# Nanobody substitutions against an anti-sigma factor antagonist from Synechococcales

Target sequence: MDLSVLSESHTNYWLVTLKGDIDTKTAPSLLDALTKIDLSILSELRIDMAAVGFLSSAGLRAFVFAKQKMPFESRLILIGTNAEIADVINKTGLTQAITLVADHESIQ

Starting nanobody, numbered sequentially like the target: QVQLVESGGGSVQAGGSLRLSCAASGVTLSDYNIGWFRQAPGKQREFVAAIKSIDGRIYYADSVKGRFTITRDNAKNTMYLQMDSLKPEDTAVYYCNALRFTPDAFLKNYWGQGTQVTVSS

Computed backbone of the complex, before any changes:
Amino acid sequence: MDLSVLSESHTNYWLVTLKGDIDTKTAPSLLDALTKIDLSILSELRIDMAAVGFLSSAGLRAFVFAKQKMPFESRLILIGTNAEIADVINKTGLTQAITLVADHESIQ
Amino acid sequence: QVQLVESGGGSVQAGGSLRLSCAASGVTLSDYNIGWFRQAPGKQREFVAAIKSIDGRIYYADSVKGRFTITRDNAKNTMYLQMDSLKPEDTAVYYCNALRFTPDAFLKNYWGQGTQVTVSS
């Protein structure tokens, strides 16, 4: 399945909207989009995952890459992850460093 | 066994200085994002200062910039927080933290037990 990646700069955050599956074949497209963002100065990165059905380890490493490049106090927020994806993120301990929210309105 | 042990806390008058130490065993601190957090009574734990492992960048909370200095001594596997021009608002338990991502995207996150800092008027 293909992955659609839409990247948008906002005043106080950067939004990446994903549609499709994030697997071994598509994770490079996600990583490429993330490397185009100046992450080292970004306080908040939002990833809309509502239309994402699957997240591989390669995709998870792309999110870790982004978080590692961001400032220490920054937020990496995943929006609308399905239950299976949320479970994977929880079992890796990454919820201590990555924020999961149900929708855009839940972001404080 | 991983241990982070804070020391150097105590009581000082406003305007005074303290130096906190965090000695690590079971991990090599230079491989970790390392930092200091603090928690005042009735408040949430807040960020104070950190050094990122990937690039060595140093970060400070706005409330402590210019007054606090974080350093690391790799030979002693110890990090420090030099706290100058202390204010009563700096009164808190200070915790050291070490955090890294493994190659397989797991999080390793360790905390010390904390050391009390009390700043009186």

All structures and binding outcomes described here came from computation, not experiment.

## 1. Asn109→Asp

Asn109→Asp, in the binder's CDR3, was far inferior by the score to the starting design. Asn109 had hydrogen-bonded to target Gln96, whereas the mutant could not be placed reliably. Aspartate adds a negative charge and cannot donate a side-chain hydrogen bond, either of which may have mattered.

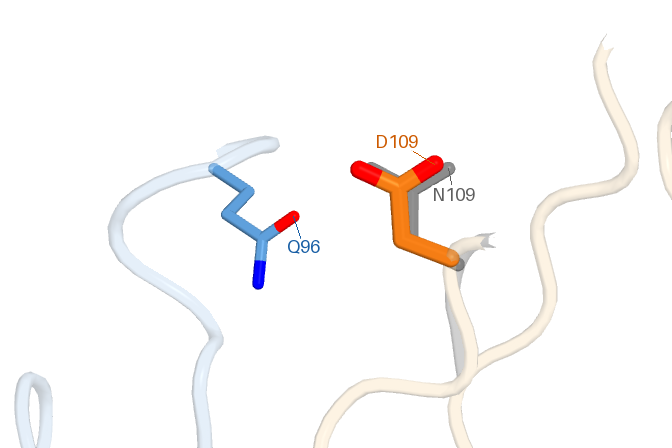
Asn109→Asp near target Gln96, overlaid on the earlier pose, with the old side chain gray, the new one orange and target residues blue. The close-ups each come from a single predicted structure, whose polar contacts are dashed; the discussion ignores those that don't recur across predictions.

## 2. Lys52→Tyr + Arg57→Leu + Leu107→Gly

The predicted effect of Lys52→Tyr + Arg57→Leu + Leu107→Gly was strongly negative. In CDR2, Lys52 had hydrogen-bonded to the backbone of target Gln68 and Met70, and Arg57 to that of target Ser40. Leu107 in CDR3 had lain against target Gly93, Leu94, Gln96 and Ala97. No dependable pose emerged, and the substitutions could not be judged separately.

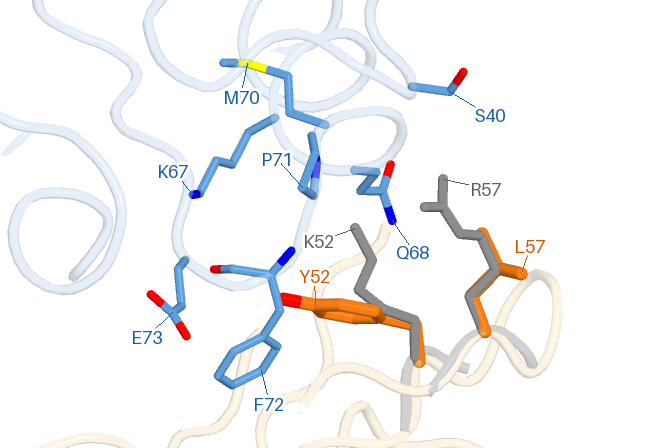
Lys52→Tyr and Arg57→Leu overlaid on the earlier pose, with target Ser40, Gln68, Met70 and Phe72.

## 3. Ile54→Glu

Ile54→Glu in CDR2 was inferior by the score. Isoleucine had only grazed target Gln68, while glutamate rested against target Lys69 and formed a salt bridge with it. This apparently favorable contact did not explain the decline.

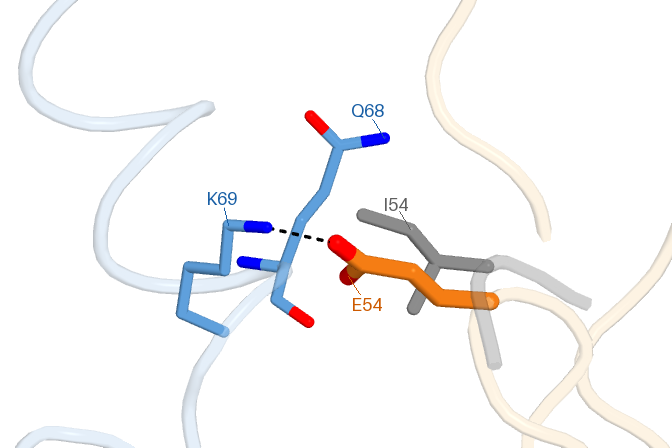
Ile54→Glu beside target Gln68 and Lys69.

## 4. Pro103→Ala + Phe106→Thr + Leu107→Phe

Pro103→Ala + Phe106→Thr + Leu107→Phe, all in CDR3, had a large negative predicted effect. Pro103 had brushed target Arg61, Phe106 had contacted target Thr92, and Leu107 had shared a backbone hydrogen bond with that threonine. The mutant's placement was uncertain. Removing a rigid proline while redistributing bulk may have reshaped the loop.

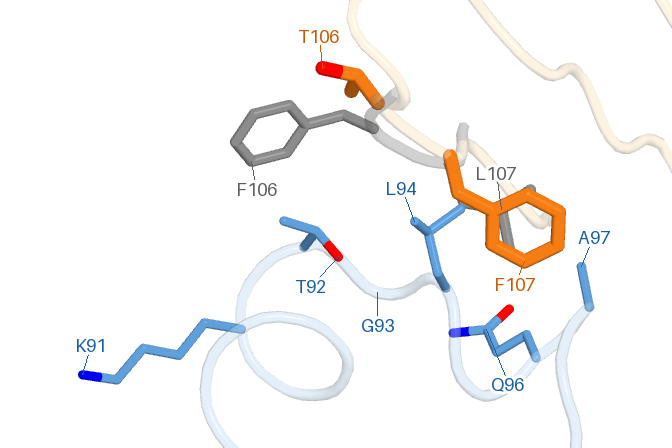
Leu107→Phe and Phe106→Thr with target Thr92, Gly93, Leu94 and Gln96.

## 5. Ala50→Met + Tyr59→Trp + Phe101→Leu

By the score, Ala50→Met + Tyr59→Trp + Phe101→Leu was much inferior and lacked a credible pose. Ala50 and Tyr59 in CDR2 had both contacted target Phe72. Phe101 in CDR3 had nestled among target Val64, Lys67, Gln68, Leu94 and Ala97. Crowding around Phe72 and poorer filling of this second patch were both plausible causes.

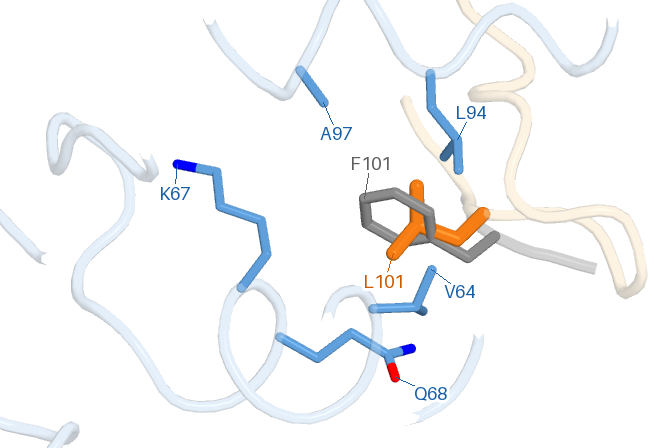
Phe101→Leu overlaid on the earlier pose, among target Val64, Lys67, Gln68, Leu94 and Ala97.

## 6. Ala105→Lys

Ala105→Lys in CDR3 had a sharply negative predicted effect. The alanine had touched Leu60 on a target helix, but the mutant gave no trustworthy complex. A long, charged side chain probably suited this nonpolar contact poorly, especially with target Arg61 nearby.

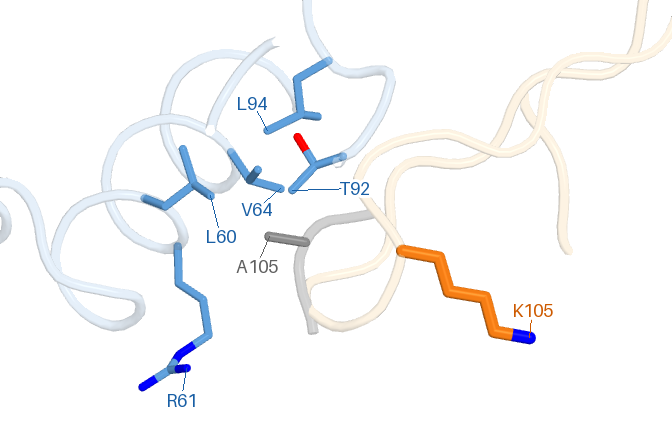
Ala105→Lys overlaid on the earlier pose, near target Leu60, Arg61 and Val64.

## 7. Leu107→Ala

Leu107→Ala was essentially neutral by the score, and the starting design remained the running best. Alanine kept the backbone hydrogen bond to target Thr92 and the contacts with Gly93 and Leu94, but no longer reached Gln96 or Ala97. Binder Asn33 gained packing against target Phe72, and binder Asn109 against target Gln96. The backbone at position 107 thus seemed more important than the leucine side chain.

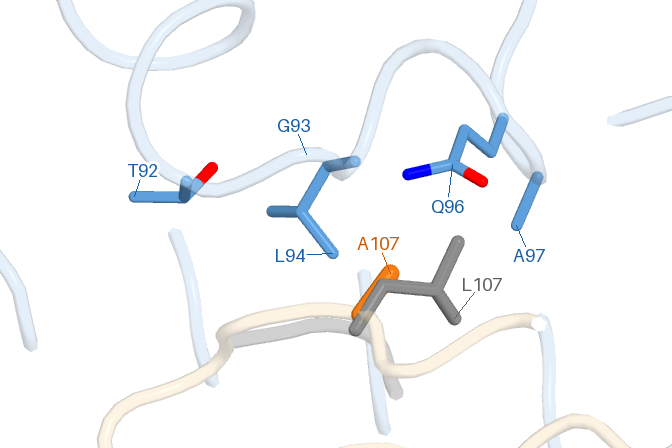
Leu107→Ala alongside target Thr92, Gly93, Leu94, Gln96 and Ala97.

## 8. Ala105→Gly

Ala105→Gly proved far inferior by the score, with no well-defined pose. Glycine removed the methyl group that had met target Leu60 and may have loosened CDR3. Together with the lysine result, this suggested a need for a small nonpolar side chain.

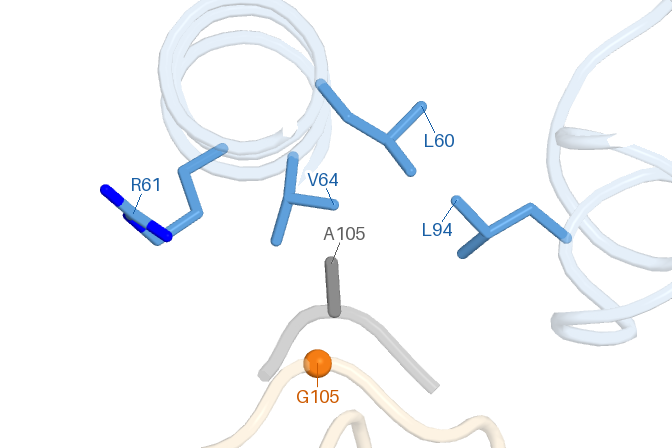
Ala105→Gly overlaid on the earlier pose, near target Leu60, Val64 and Leu94.

## 9. Lys52→Leu + Phe101→Ile + Phe106→Trp

For Lys52→Leu + Phe101→Ile + Phe106→Trp, the predicted effect was heavily negative and the pose unresolved. Leucine could not reproduce the lysine's hydrogen bonds to the target backbone, isoleucine removed the ring beside target Val64, and tryptophan added bulk near target Thr92. Any of these could have been responsible.

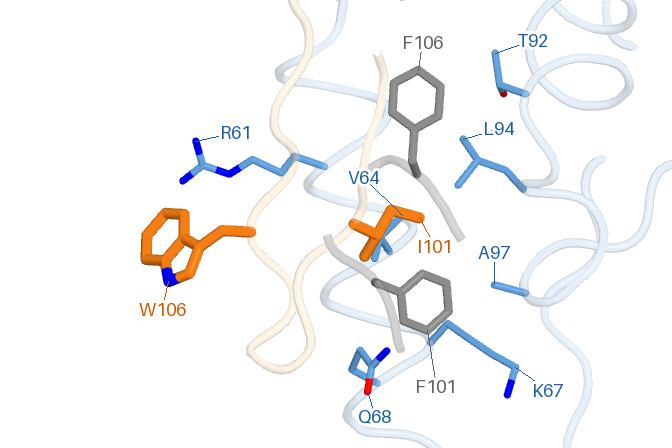
Phe101→Ile and Phe106→Trp with target Val64, Gln68, Thr92 and Leu94.

## 10. Tyr59→Asn + Phe101→Leu + Ala105→Ser

Tyr59→Asn + Phe101→Leu + Ala105→Ser was markedly inferior by the score. Tyr59 had lain against target Pro71 and Phe72, Phe101 against the Val64 patch, and Ala105 against Leu60. All three became smaller or more polar, and the resulting loss of hydrophobic packing may explain why no convincing pose appeared.

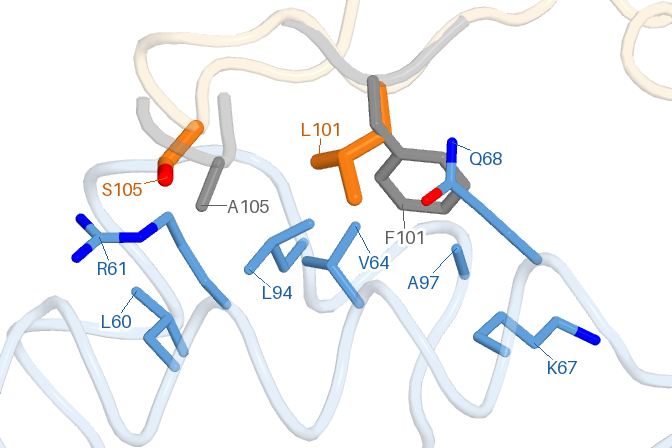
Phe101→Leu and Ala105→Ser overlaid on the earlier pose, with target Leu60, Val64, Gln68 and Leu94.

## 11. Asn33→Ile

The predicted effect of Asn33→Ile in CDR1 was negative. Asparagine had made only marginal contact with target Phe72, and the mutant's pose was unreliable. Isoleucine might ordinarily suit an aromatic neighbor, and the contacts offered no explanation for the result.

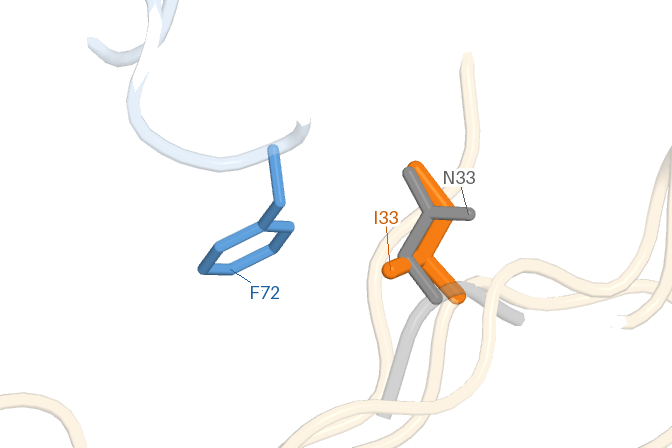
Asn33→Ile next to target Phe72.

## 12. Asn109→Phe

Asn109→Phe was greatly inferior by the score and could not be positioned with confidence. Phenylalanine has no polar side-chain group to replace the hydrogen bond with target Gln96. Like aspartate, it lacks a side-chain donor, a possible common cause.

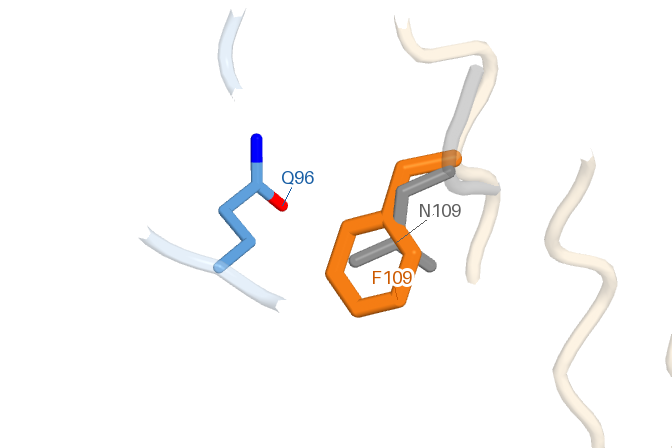
Asn109→Phe overlaid on the earlier pose, beside target Gln96.

## 13. Ala50→Gly + Phe106→Tyr + Asn109→Arg

Ala50→Gly + Phe106→Tyr + Asn109→Arg was superior by the score and became the running best. Gly50 only skimmed target Phe72, Tyr106 preserved the contact with target Thr92, and Arg109 made slight contact with target Gln96 in place of the earlier hydrogen bond.

Binder Asn33, Lys52 and Ile54 gained packing against target Phe72, Pro71 and Phe65, respectively. Framework Phe37 lost its contact with target Phe72, and the hydrogen bonds from binder Lys52 to target Gln68 and binder Arg57 to target Ser40 disappeared. The interface seemed to have resettled, but no single substitution could be credited.

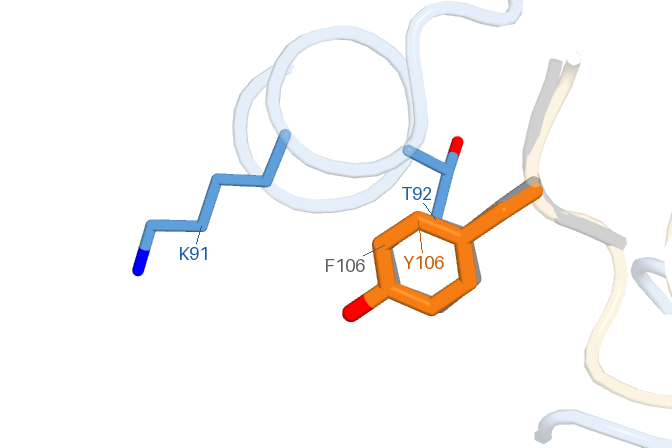
Phe106→Tyr beside target Lys91 and Thr92.

## 14. Gly50→Tyr

Gly50→Tyr had a severely negative predicted effect relative to the new running best. Glycine had scarcely met target Phe72, and tyrosine gave no reliable pose. The large ring probably intruded on space that Phe72 needed, consistent with the earlier methionine-containing mutant.

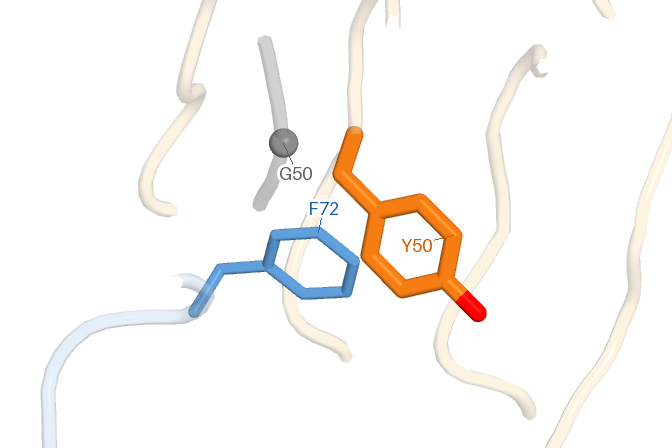
Gly50→Tyr next to target Phe72.

## 15. Leu107→Gly

The predicted effect of Leu107→Gly was positive, and it joined Gly50, Tyr106 and Arg109 in the running best. Glycine gave up the leucine's contact with target Gln96 but kept the backbone hydrogen bond to target Thr92. Binder Leu99 now met Gln96, binder Phe37 returned to target Phe72, and binder Lys52 regained its bond to target Gln68. Lys52 lost contact with target Pro71, and binder Ile54 with target Phe65 and Lys69.

Removing the side chain may have let CDR3 settle differently. Since alanine had been neutral in the starting design, the benefit could be specific to glycine or depend on the background. Mutant 2 had also contained Gly107, which cast suspicion on its CDR2 substitutions.

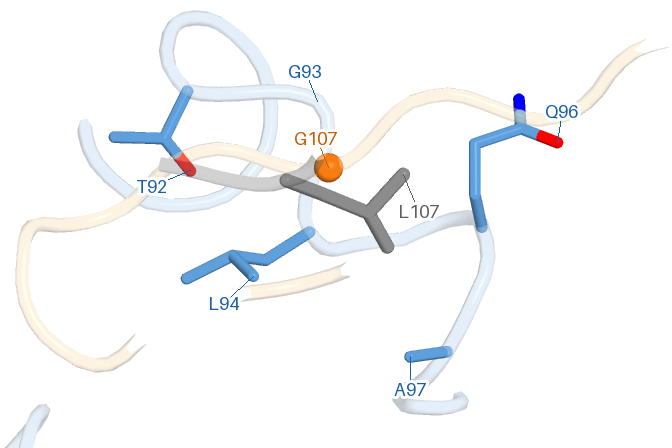
Leu107→Gly alongside target Thr92, Gly93, Leu94, Gln96 and Ala97.

## 16. Lys52→Asn + Ala105→Leu + Gly107→Leu

Lys52→Asn + Ala105→Leu + Gly107→Leu was far inferior by the score, and its pose was indeterminate. Asparagine may have been too short to reach the backbone of target Gln68 and Met70. Leu105 added bulk where alanine now touched target Thr92, and Leu107 reversed the preceding substitution, so their contributions were confounded.

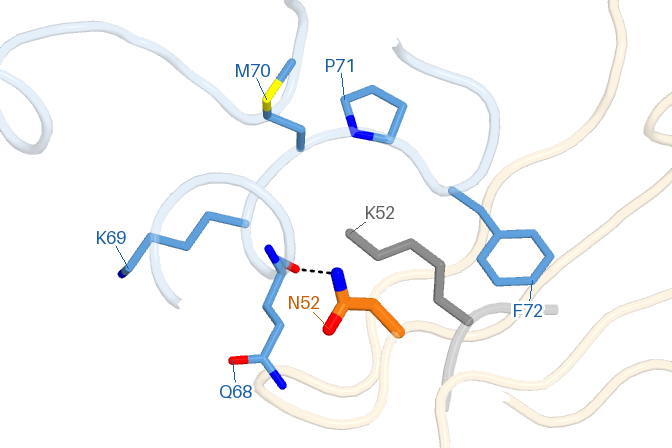
Lys52→Asn near target Gln68, Met70, Pro71 and Phe72.

## 17. Gly50→Phe + Tyr59→Phe + Phe101→His

A large negative predicted effect followed Gly50→Phe + Tyr59→Phe + Phe101→His, which yielded no secure pose. Position 59 kept a ring for target Pro71 and Phe72, while histidine brought polarity to the patch around target Val64 and Ala97. Given the tyrosine result at position 50, crowding of Phe72 might alone have sufficed.

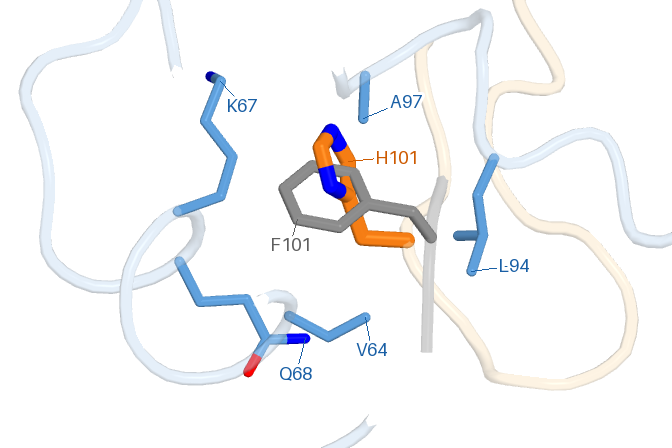
Phe101→His overlaid on the earlier pose, among target Val64, Lys67, Gln68, Leu94 and Ala97.

## 18. Leu99→Gln + Phe101→Gln + Gly107→Leu

The score marked Leu99→Gln + Phe101→Gln + Gly107→Leu as much inferior. In CDR3, Leu99 had contacted target Gln96 and Ala97, and Phe101 target Val64, Lys67, Gln68 and Ala97. The mutant could not be placed dependably. Two polar amides probably served these contacts poorly, although the restored Leu107 may have contributed.

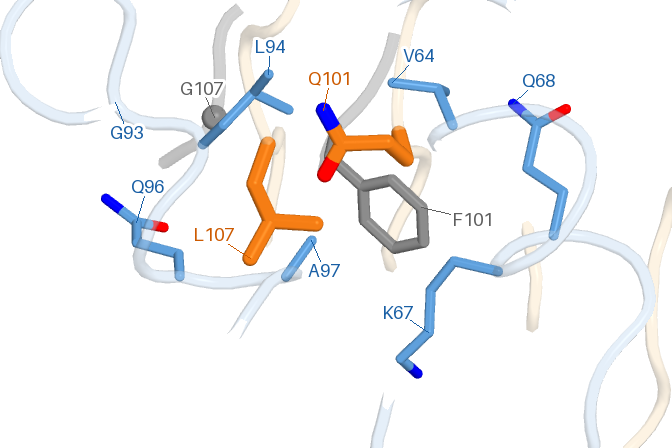
Phe101→Gln and Gly107→Leu with target Val64, Gln68, Leu94, Gln96 and Ala97.

## 19. Ile54→Glu + Leu99→Met + Gly107→Leu

Ile54→Glu + Leu99→Met + Gly107→Leu had a strongly negative predicted effect. Glu54 again formed a salt bridge with target Lys69, and Leu107 lay against target Gly93, Leu94, Gln96 and Ala97, but Met99 held no consistent contact. Binder Phe101 gained target Leu94 while losing its backbone hydrogen bond to Gln68, and binder Pro103 lost target Arg61 and Val64. CDR3 may have been displaced from that helix, though the responsible substitution was not isolated.

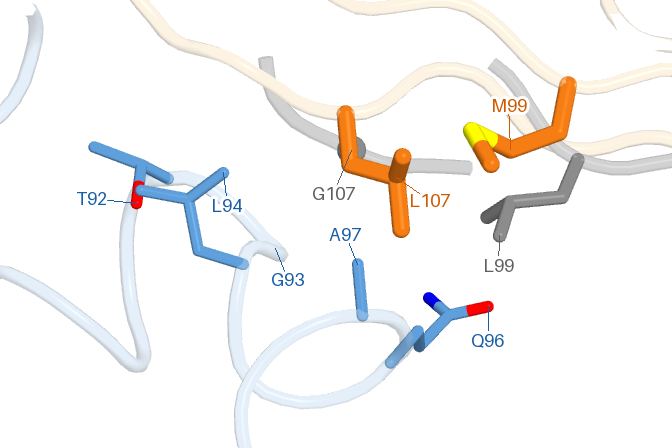
Gly107→Leu and Leu99→Met with target Thr92, Leu94, Gln96 and Ala97.

## Final design and target preferences

Mutant 15 was the overall best, carrying Ala50→Gly + Phe106→Tyr + Leu107→Gly + Asn109→Arg. It was far superior to the starting design by the score, although its predicted interface was only moderately confident.

Final sequence: QVQLVESGGGSVQAGGSLRLSCAASGVTLSDYNIGWFRQAPGKQREFVAGIKSIDGRIYYADSVKGRFTITRDNAKNTMYLQMDSLKPEDTAVYYCNALRFTPDAYGKRYWGQGTQVTVSS

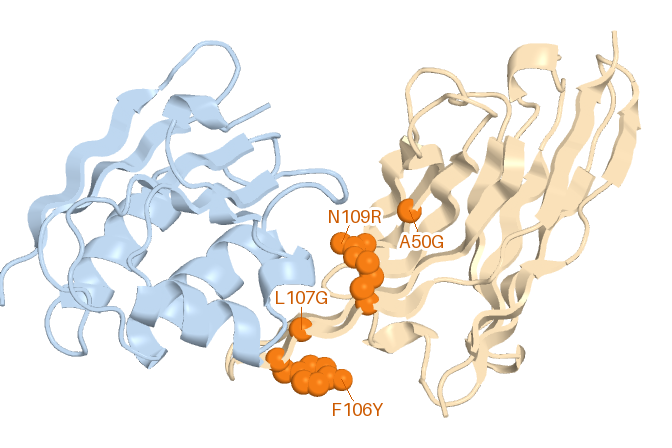
The final complex, with the target pale blue, the binder pale orange and side chains differing from the start as orange spheres.

The predictions favored a binder that surrounded Phe72 in the target's loop while leaving it room. Binder Phe37, Phe47 and Tyr59 supplied aromatic contacts, Asn33 lay alongside, and position 50 stayed small. Lys52 offered a long hydrogen-bond donor to the backbone of target Gln68 and Met70.

Against the target's helices, the favored CDR3 presented nonpolar side chains: Leu99 at target Gln96 and Ala97, Phe101 at Val64, Lys67, Gln68 and Ala97, and Pro103 at Arg61 and Val64. Small residues suited the approach to target Thr92, with Ala105 touching it and Gly107 bonding through the backbone. A donor seemed preferable at position 109, where arginine ultimately hydrogen-bonded to the backbone of target Gln96. Binder positions 52, 59, 99, 101, 103 and 106 had been changed only in combinations, so their individual requirements remained tentative.

The predictions disfavored bulk at binder position 50, lysine or glycine at 105, aspartate or phenylalanine at 109, isoleucine at 33, and glutamate at 54 despite its salt bridge. Every mutant that replaced Lys52 or Phe101 was also far inferior by the score.